Student: There is an exposed phenylalanine on a helix of this target, 2-amino-4-hydroxy-6-hydroxymethyldihydropteridine pyrophosphokinase from unclassified Ignavibacteria. How does the 75-residue minibinder fit around it?

Target: MAQAKKHISYIGFGSNLGDRFSYLQKAVQLIEDSPGCRIVQLSSVYETKPFGIKEQENFLNGALELETDLELHLLLDFLKGIEHRLGRRKREKWDCREIDLDILFYDELVFSDDRVTVPHPYISVRDFVLIPLCEIAPGFFHPKLQISICDIVLQENEQYVIKIFSSPKSLKETYGLAK

Starting binder: MKYELEITLKNGEEVTLIAEKLDDGYLRATIIEEDYEPLEYIEKNQESLFWLIEFYFRTMGENVEEVLEKIDFDN

Computed backbone of the complex, before any changes:
Amino acid sequence: MAQAKKHISYIGFGSNLGDRFSYLQKAVQLIEDSPGCRIVQLSSVYETKPFGIKEQENFLNGALELETDLELHLLLDFLKGIEHRLGRRKREKWDCREIDLDILFYDELVFSDDRVTVPHPYISVRDFVLIPLCEIAPGFFHPKLQISICDIVLQENEQYVIKIFSSPKSLKETYGLAK
Amino acid sequence: MKYELEITLKNGEEVTLIAEKLDDGYLRATIIEEDYEPLEYIEKNQESLFWLIEFYFRTMGENVEEVLEKIDFDN
């Protein structure tokens, strides 16, 4: 791989199928095990109401700060590979998501194409994205909105977070992360 | 230019790797496993594409470096 600058990216994560916490732990492990990626911070894990379909289980959501030498589109494909590896093993088809990994910020870049948009549109309209971000990046400015992310005010219908499910420490105590 | 390669995993399962250069110069890899949705990568250079493929197979305990040596888009 050609050496590139180190970038700071914020990644949102979620799961509402099966052993939700185990899927989050595995995703964190796979990211941490990749060359050129280092998790700088993890948020608490929040239990949140499902978006859209009412008969789904609650989600577990959070965010992480990633130091990476991956360029934006390569980072996108890397995360897609992890989602596929964890969520597409041989089993019966389901509508729910084992793992979602979304790029929220990539440095201070404001960019959109047919594959990716940063900053992610949900940051300013979904508390299951905003609350974990504010926890780990309290001084970060939204490069498009030009406001501190912790100063963003959400409307009532944009609130999904129920409670803290677990601390960030529990996500990093899984197998492989100590190595 | 298009490559279609078969990879036999240690557990005996077969995986098809399709790697091709697109009209706009981007490279696409499609990984096809039985009973799975196809996984598609689209990257601008061979180094990035190979890094993704190697990482994906490494998560399954597989080394595909020799298979990837059969692919050359840079001529």

Tutor: All the structures and binding effects we discuss are computed, not measured. That residue is target F78, covered by W51, L52 and F55 of the binder's first helix. Alongside, the binder's fourth strand makes backbone hydrogen bonds to target D77, K80 and R115. Each design is compared with the best so far, the reference.

Student: What does L to A at position 39, in that strand, do?

Tutor: The design ranks lower. Leucine rests against target K80, G81 and H84, whereas alanine only grazes H84. Neighbouring binder residues E40 and Y41 also lose contacts, so leucine's bulk probably helps seat the strand.

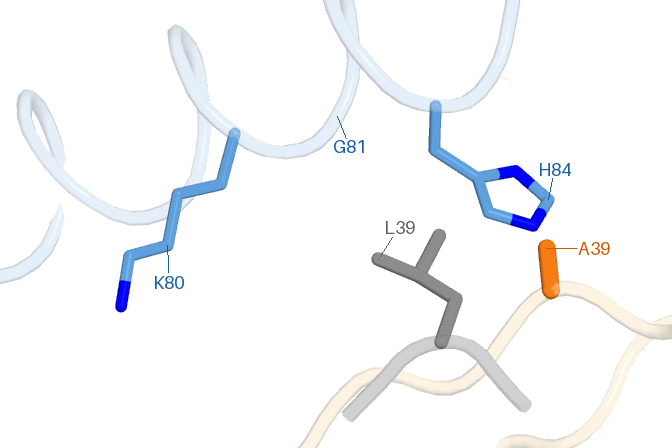
L to A at position 39, with the old side chain gray, the new one orange, and target K80, G81 and H84 blue. Dashes in these pictures mark polar contacts in a single prediction; the text follows the consensus of the predictions, so the two can differ.

Student: And Y to E at position 41?

Tutor: That is a far poorer predicted binder, with no reliable placement on the target. Tyrosine lies over target D77 and G81. Glutamate presumably gives up that cover while bringing a negative charge toward D77.

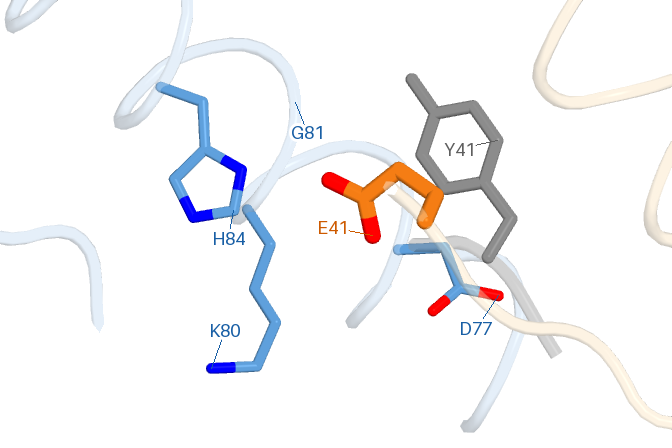
Y to E at position 41, beside target D77, K80, G81 and H84.

Student: Further along the strand, E to H at position 43?

Tutor: It ranks about the same. Histidine still touches target L74 and replaces a like-charge pairing with D77 by a hydrogen bond. However, binder I42 loses its backbone bond to D77, which may cancel the gain.

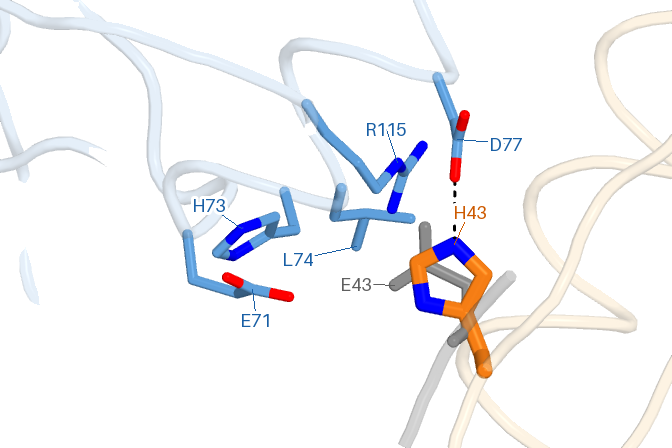
E to H at position 43, near target H73, L74, D77 and R115.

Student: What about E to Q at position 34, in a loop?

Tutor: The ranking hardly moves. Neither residue keeps contact with the target, so this charge seems to matter little.

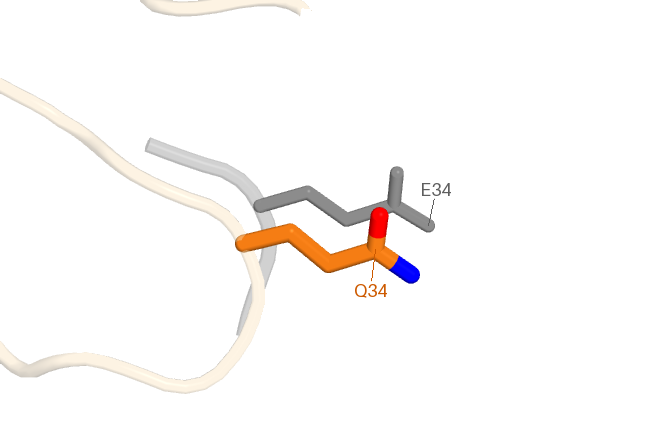
E to Q at position 34, with no target residue near enough to draw.

Student: Suppose we combine E to Y at position 13, in the second strand, with F to W at position 55.

Tutor: The pair ranks lower. Position 13 stays off the interface. F55 fits against target S34, F78 and I82; tryptophan keeps the latter two, adds G81 and hydrogen bonds to S34, while binder Y36 leaves target R88. These contacts don't clearly explain the drop, and neither substitution is isolated.

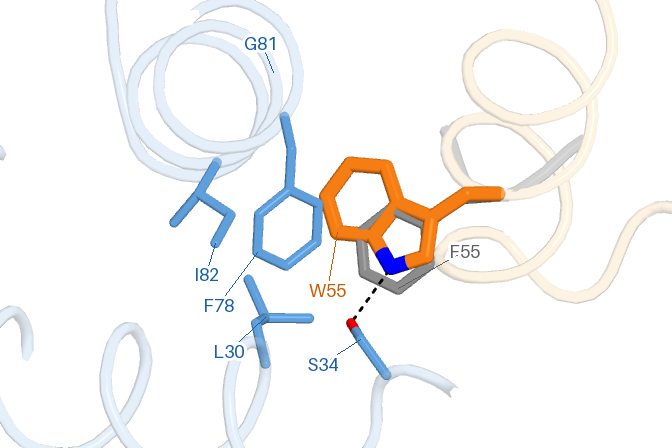
F to W at position 55, among target S34, F78, G81 and I82.

Student: How about Y to E at position 56 with M to E at position 60, both helical?

Tutor: This design ranks far lower, and its pose is uncertain. Y56 lies across target G81, H84 and R85, and M60 leans on R85. Glutamates might seem suited to an arginine, but this patch apparently favors broad packing over added charge.

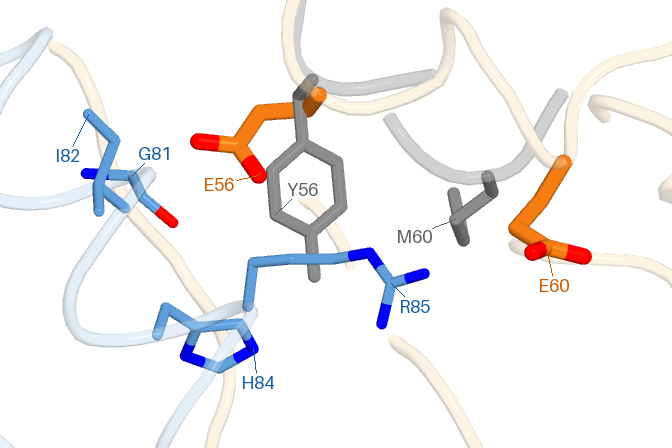
Y to E at position 56 and M to E at position 60, laid onto the reference pose by target G81, H84 and R85.

Student: And D to E at loop position 35, with F to L at position 55?

Tutor: Together they make a poorer predicted binder. D35 only brushes target K90, while E35 forms a backbone hydrogen bond with it. Leucine, though, keeps target F78 and loses S34 and I82. Its shorter reach may be the cost, although the effects aren't separated.

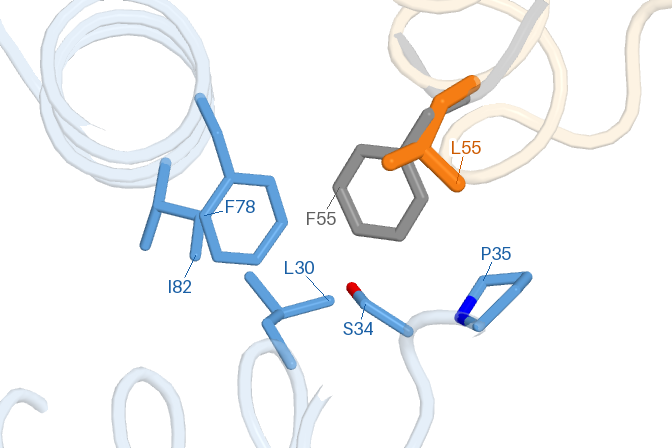
F to L at position 55, with target S34, F78 and I82.

Student: What happens with L to F at position 52?

Tutor: It ranks far lower. Leucine nestles among target L74, D77 and F78, and with phenylalanine no dependable complex emerges. Both are hydrophobic, so shape is the likely issue.

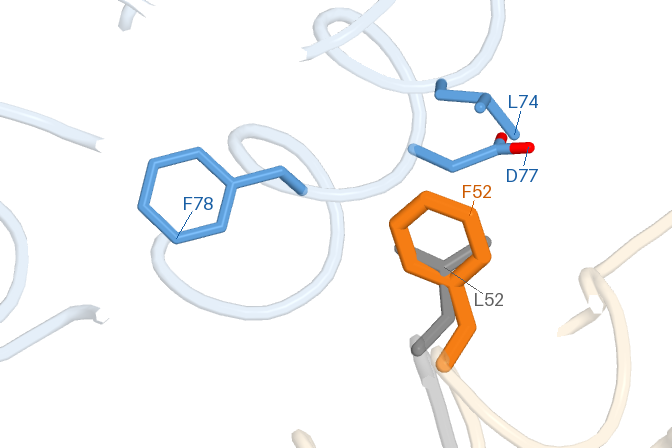
L to F at position 52, facing target L74, D77 and F78.

Student: Back on the strand, E to N at position 43?

Tutor: It comes out about level with the reference. Asparagine removes the charge near target D77 but scarcely reaches L74, and binder I42 again loses its backbone bond to D77. Gains and losses may balance.

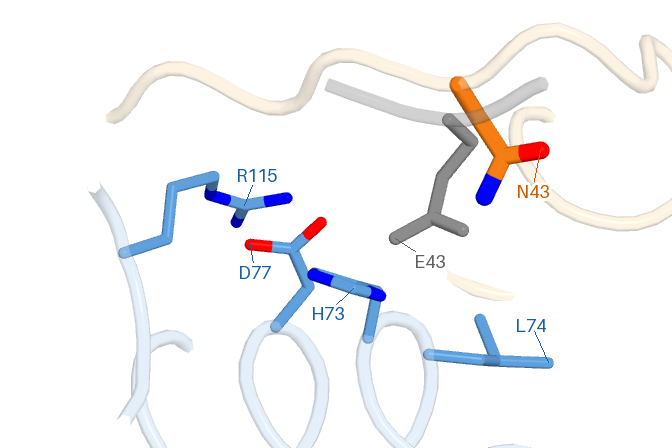
E to N at position 43, near target L74 and D77.

Student: Take Y to Q at loop position 36, with L to R at position 52.

Tutor: The result is a far poorer predicted binder, without a trustworthy pose. In the reference, Y36 rests on target R88, and L52 sits against L74, D77 and F78. Burying a long, charged arginine there is plausibly costly even beside D77, though losing tyrosine may contribute.

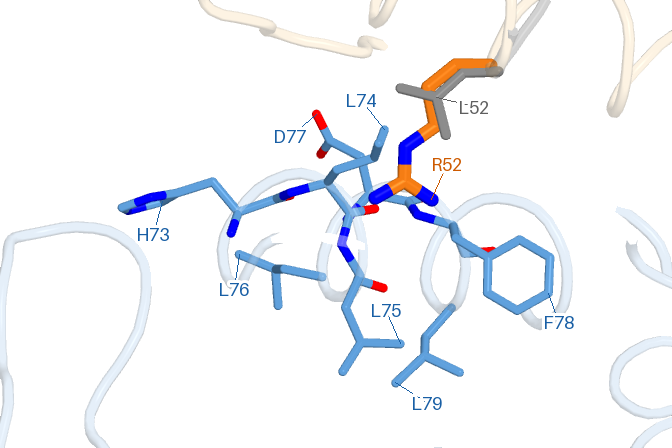
L to R at position 52, laid onto the reference pose by target L74, D77 and F78.

Student: What of E to F at position 47, in the first helix?

Tutor: It ranks higher and becomes the reference. Neither side chain holds a steady contact with the target, so the contacts leave this gain unexplained.

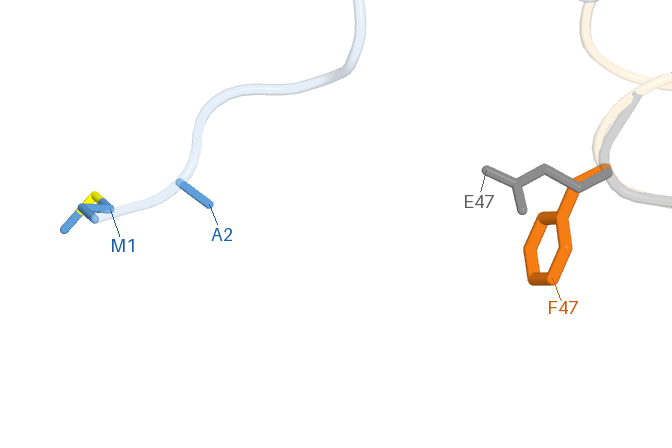
E to F at position 47, with target M1 and A2.

Student: Then D to S at loop position 24, with I to L at strand position 42?

Tutor: This is a better predicted binder, and both substitutions carry forward. Position 24 makes no lasting target contact. Leucine preserves the backbone bonds to target D77 and R115 and adds packing against R115, whose long side chain offers nonpolar surface. That could explain the gain, but the serine may share the credit.

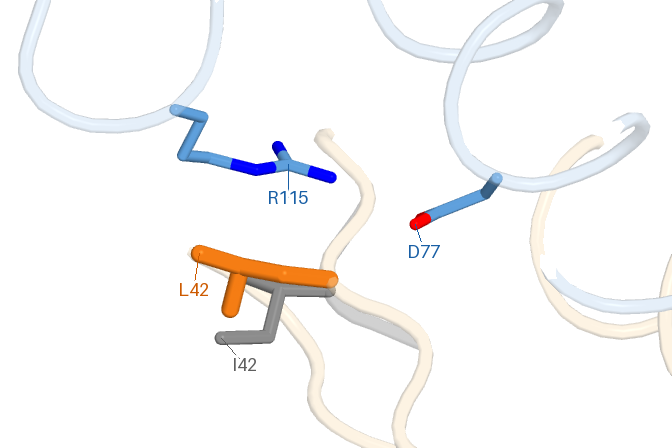
I to L at position 42, beside target D77 and R115.

Student: How do D to H at position 35 and E to R at position 40 fare?

Tutor: The design ranks lower. Histidine keeps the backbone bond that D35 now makes with target K90. On the strand, arginine loses E40's backbone bond to target K80 and only skims D77 and K80. Positive charge near that lysine may be unwelcome, though either substitution could contribute.

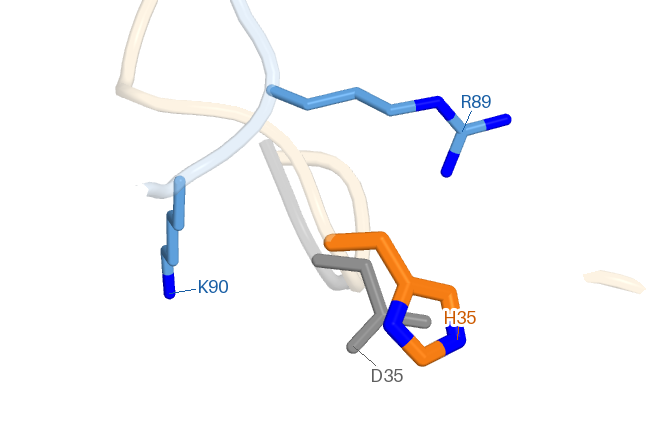
D to H at position 35, beside target R89 and K90.

Student: And E to Q at position 43?

Tutor: That ranks higher, giving a new reference. Glutamine stays against target L74, sheds the charge near D77, and hydrogen bonds to D77 and the backbone of H73. It seems to combine glutamate's reach with a suitable donor. Unlike histidine and asparagine, it spares position 42's bond to D77, though those designs come from an earlier reference.

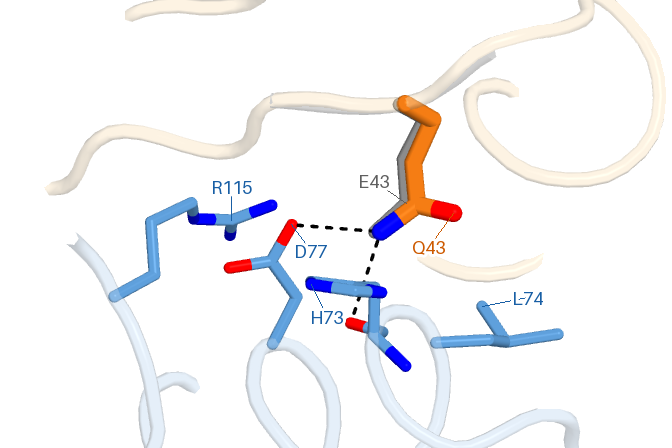
E to Q at position 43, with target H73, L74 and D77.

Student: What does L to K at position 42 do?

Tutor: The ranking is essentially unchanged, so leucine stays. Lysine loses the packing on target R115 but retains the backbone bonds to D77 and R115. That suggests the backbone matters most here, and cautions against crediting leucine's packing for the earlier gain.

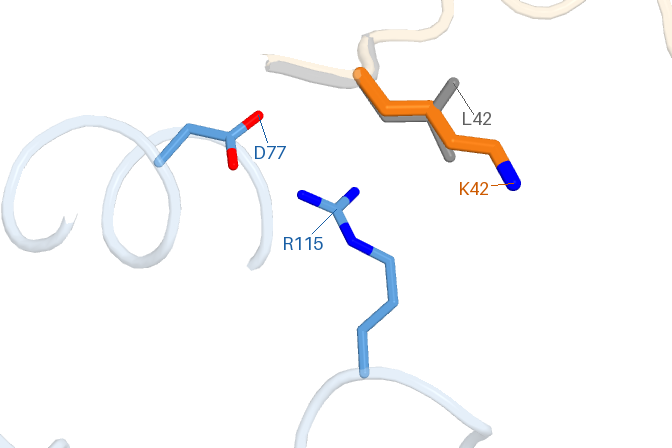
L to K at position 42, near target D77 and R115.

Student: Consider Y to L at position 36 with F to P at position 55.

Tutor: It ranks far lower, and no convincing pose is found. In the reference, Y36 touches target H84, R88 and R89 and bonds to R88's backbone, while F55 meets S34 and F78. Leucine lacks tyrosine's hydroxyl and proline tends to disrupt helices, so either could be responsible.

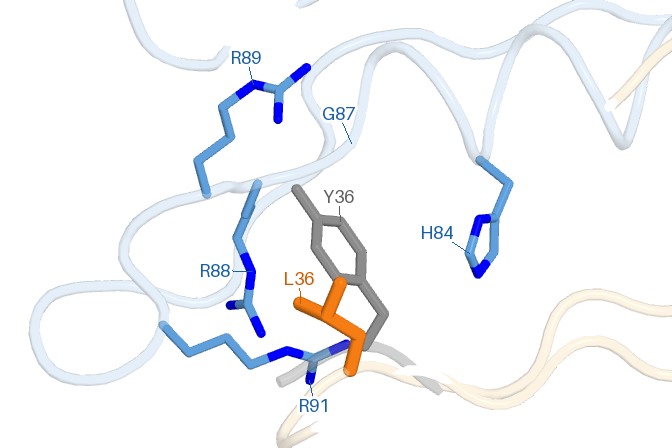
Y to L at position 36, laid onto the reference pose by target H84, R88 and R89.

Student: And L to I at position 52 with Y to Q at position 56?

Tutor: They give a far poorer predicted binder. Isoleucine keeps target D77 and F78 but loses L74. Glutamine bonds to target R85 and the backbone of G81, yet forfeits tyrosine's packing on G81, H84 and R85 and its bond to H84. Even with new salt bridges elsewhere, polar contacts apparently fail to replace the lost fit, though each substitution's share is unknown.

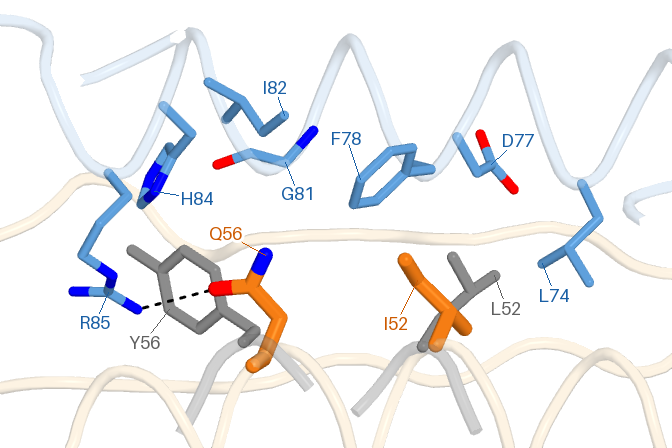
L to I at position 52 and Y to Q at position 56, along target L74, F78, G81, H84 and R85.

Student: Which design is best overall?

Tutor: The one carrying D to S at position 24, I to L at position 42, E to Q at position 43 and E to F at position 47. It ranks far higher than the start, and its interface is confidently predicted.

Final binder: MKYELEITLKNGEEVTLIAEKLDSGYLRATIIEEDYEPLEYLQKNQFSLFWLIEFYFRTMGENVEEVLEKIDFDN

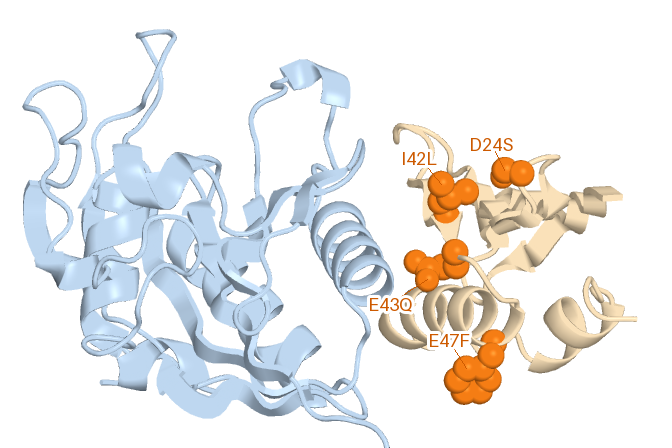
The final complex, target pale blue and binder pale orange, with side chains that differ from the start as orange spheres.

Student: So what does this target want from a binder?

Tutor: The predictions favor closely fitted nonpolar and aromatic side chains along the target helix from L74 to R85. On the binder's helix, that means leucine at 52 and, judging from paired substitutions, phenylalanine at 55 and tyrosine at 56. W51, T59 and M60 extend that surface, and Y36 covers the target loop around R88.

On the binder's strand, they favor a bulky L39 and an aromatic Y41 over target G81, intact backbone hydrogen bonds from positions 40 and 42, and neutral glutamine at 43 beside target D77. F47 is favored too, for unclear reasons.

They argue against shrinking position 39, enlarging position 52, and trading packing residues for charged or polar ones, even where a nearby target charge looks inviting.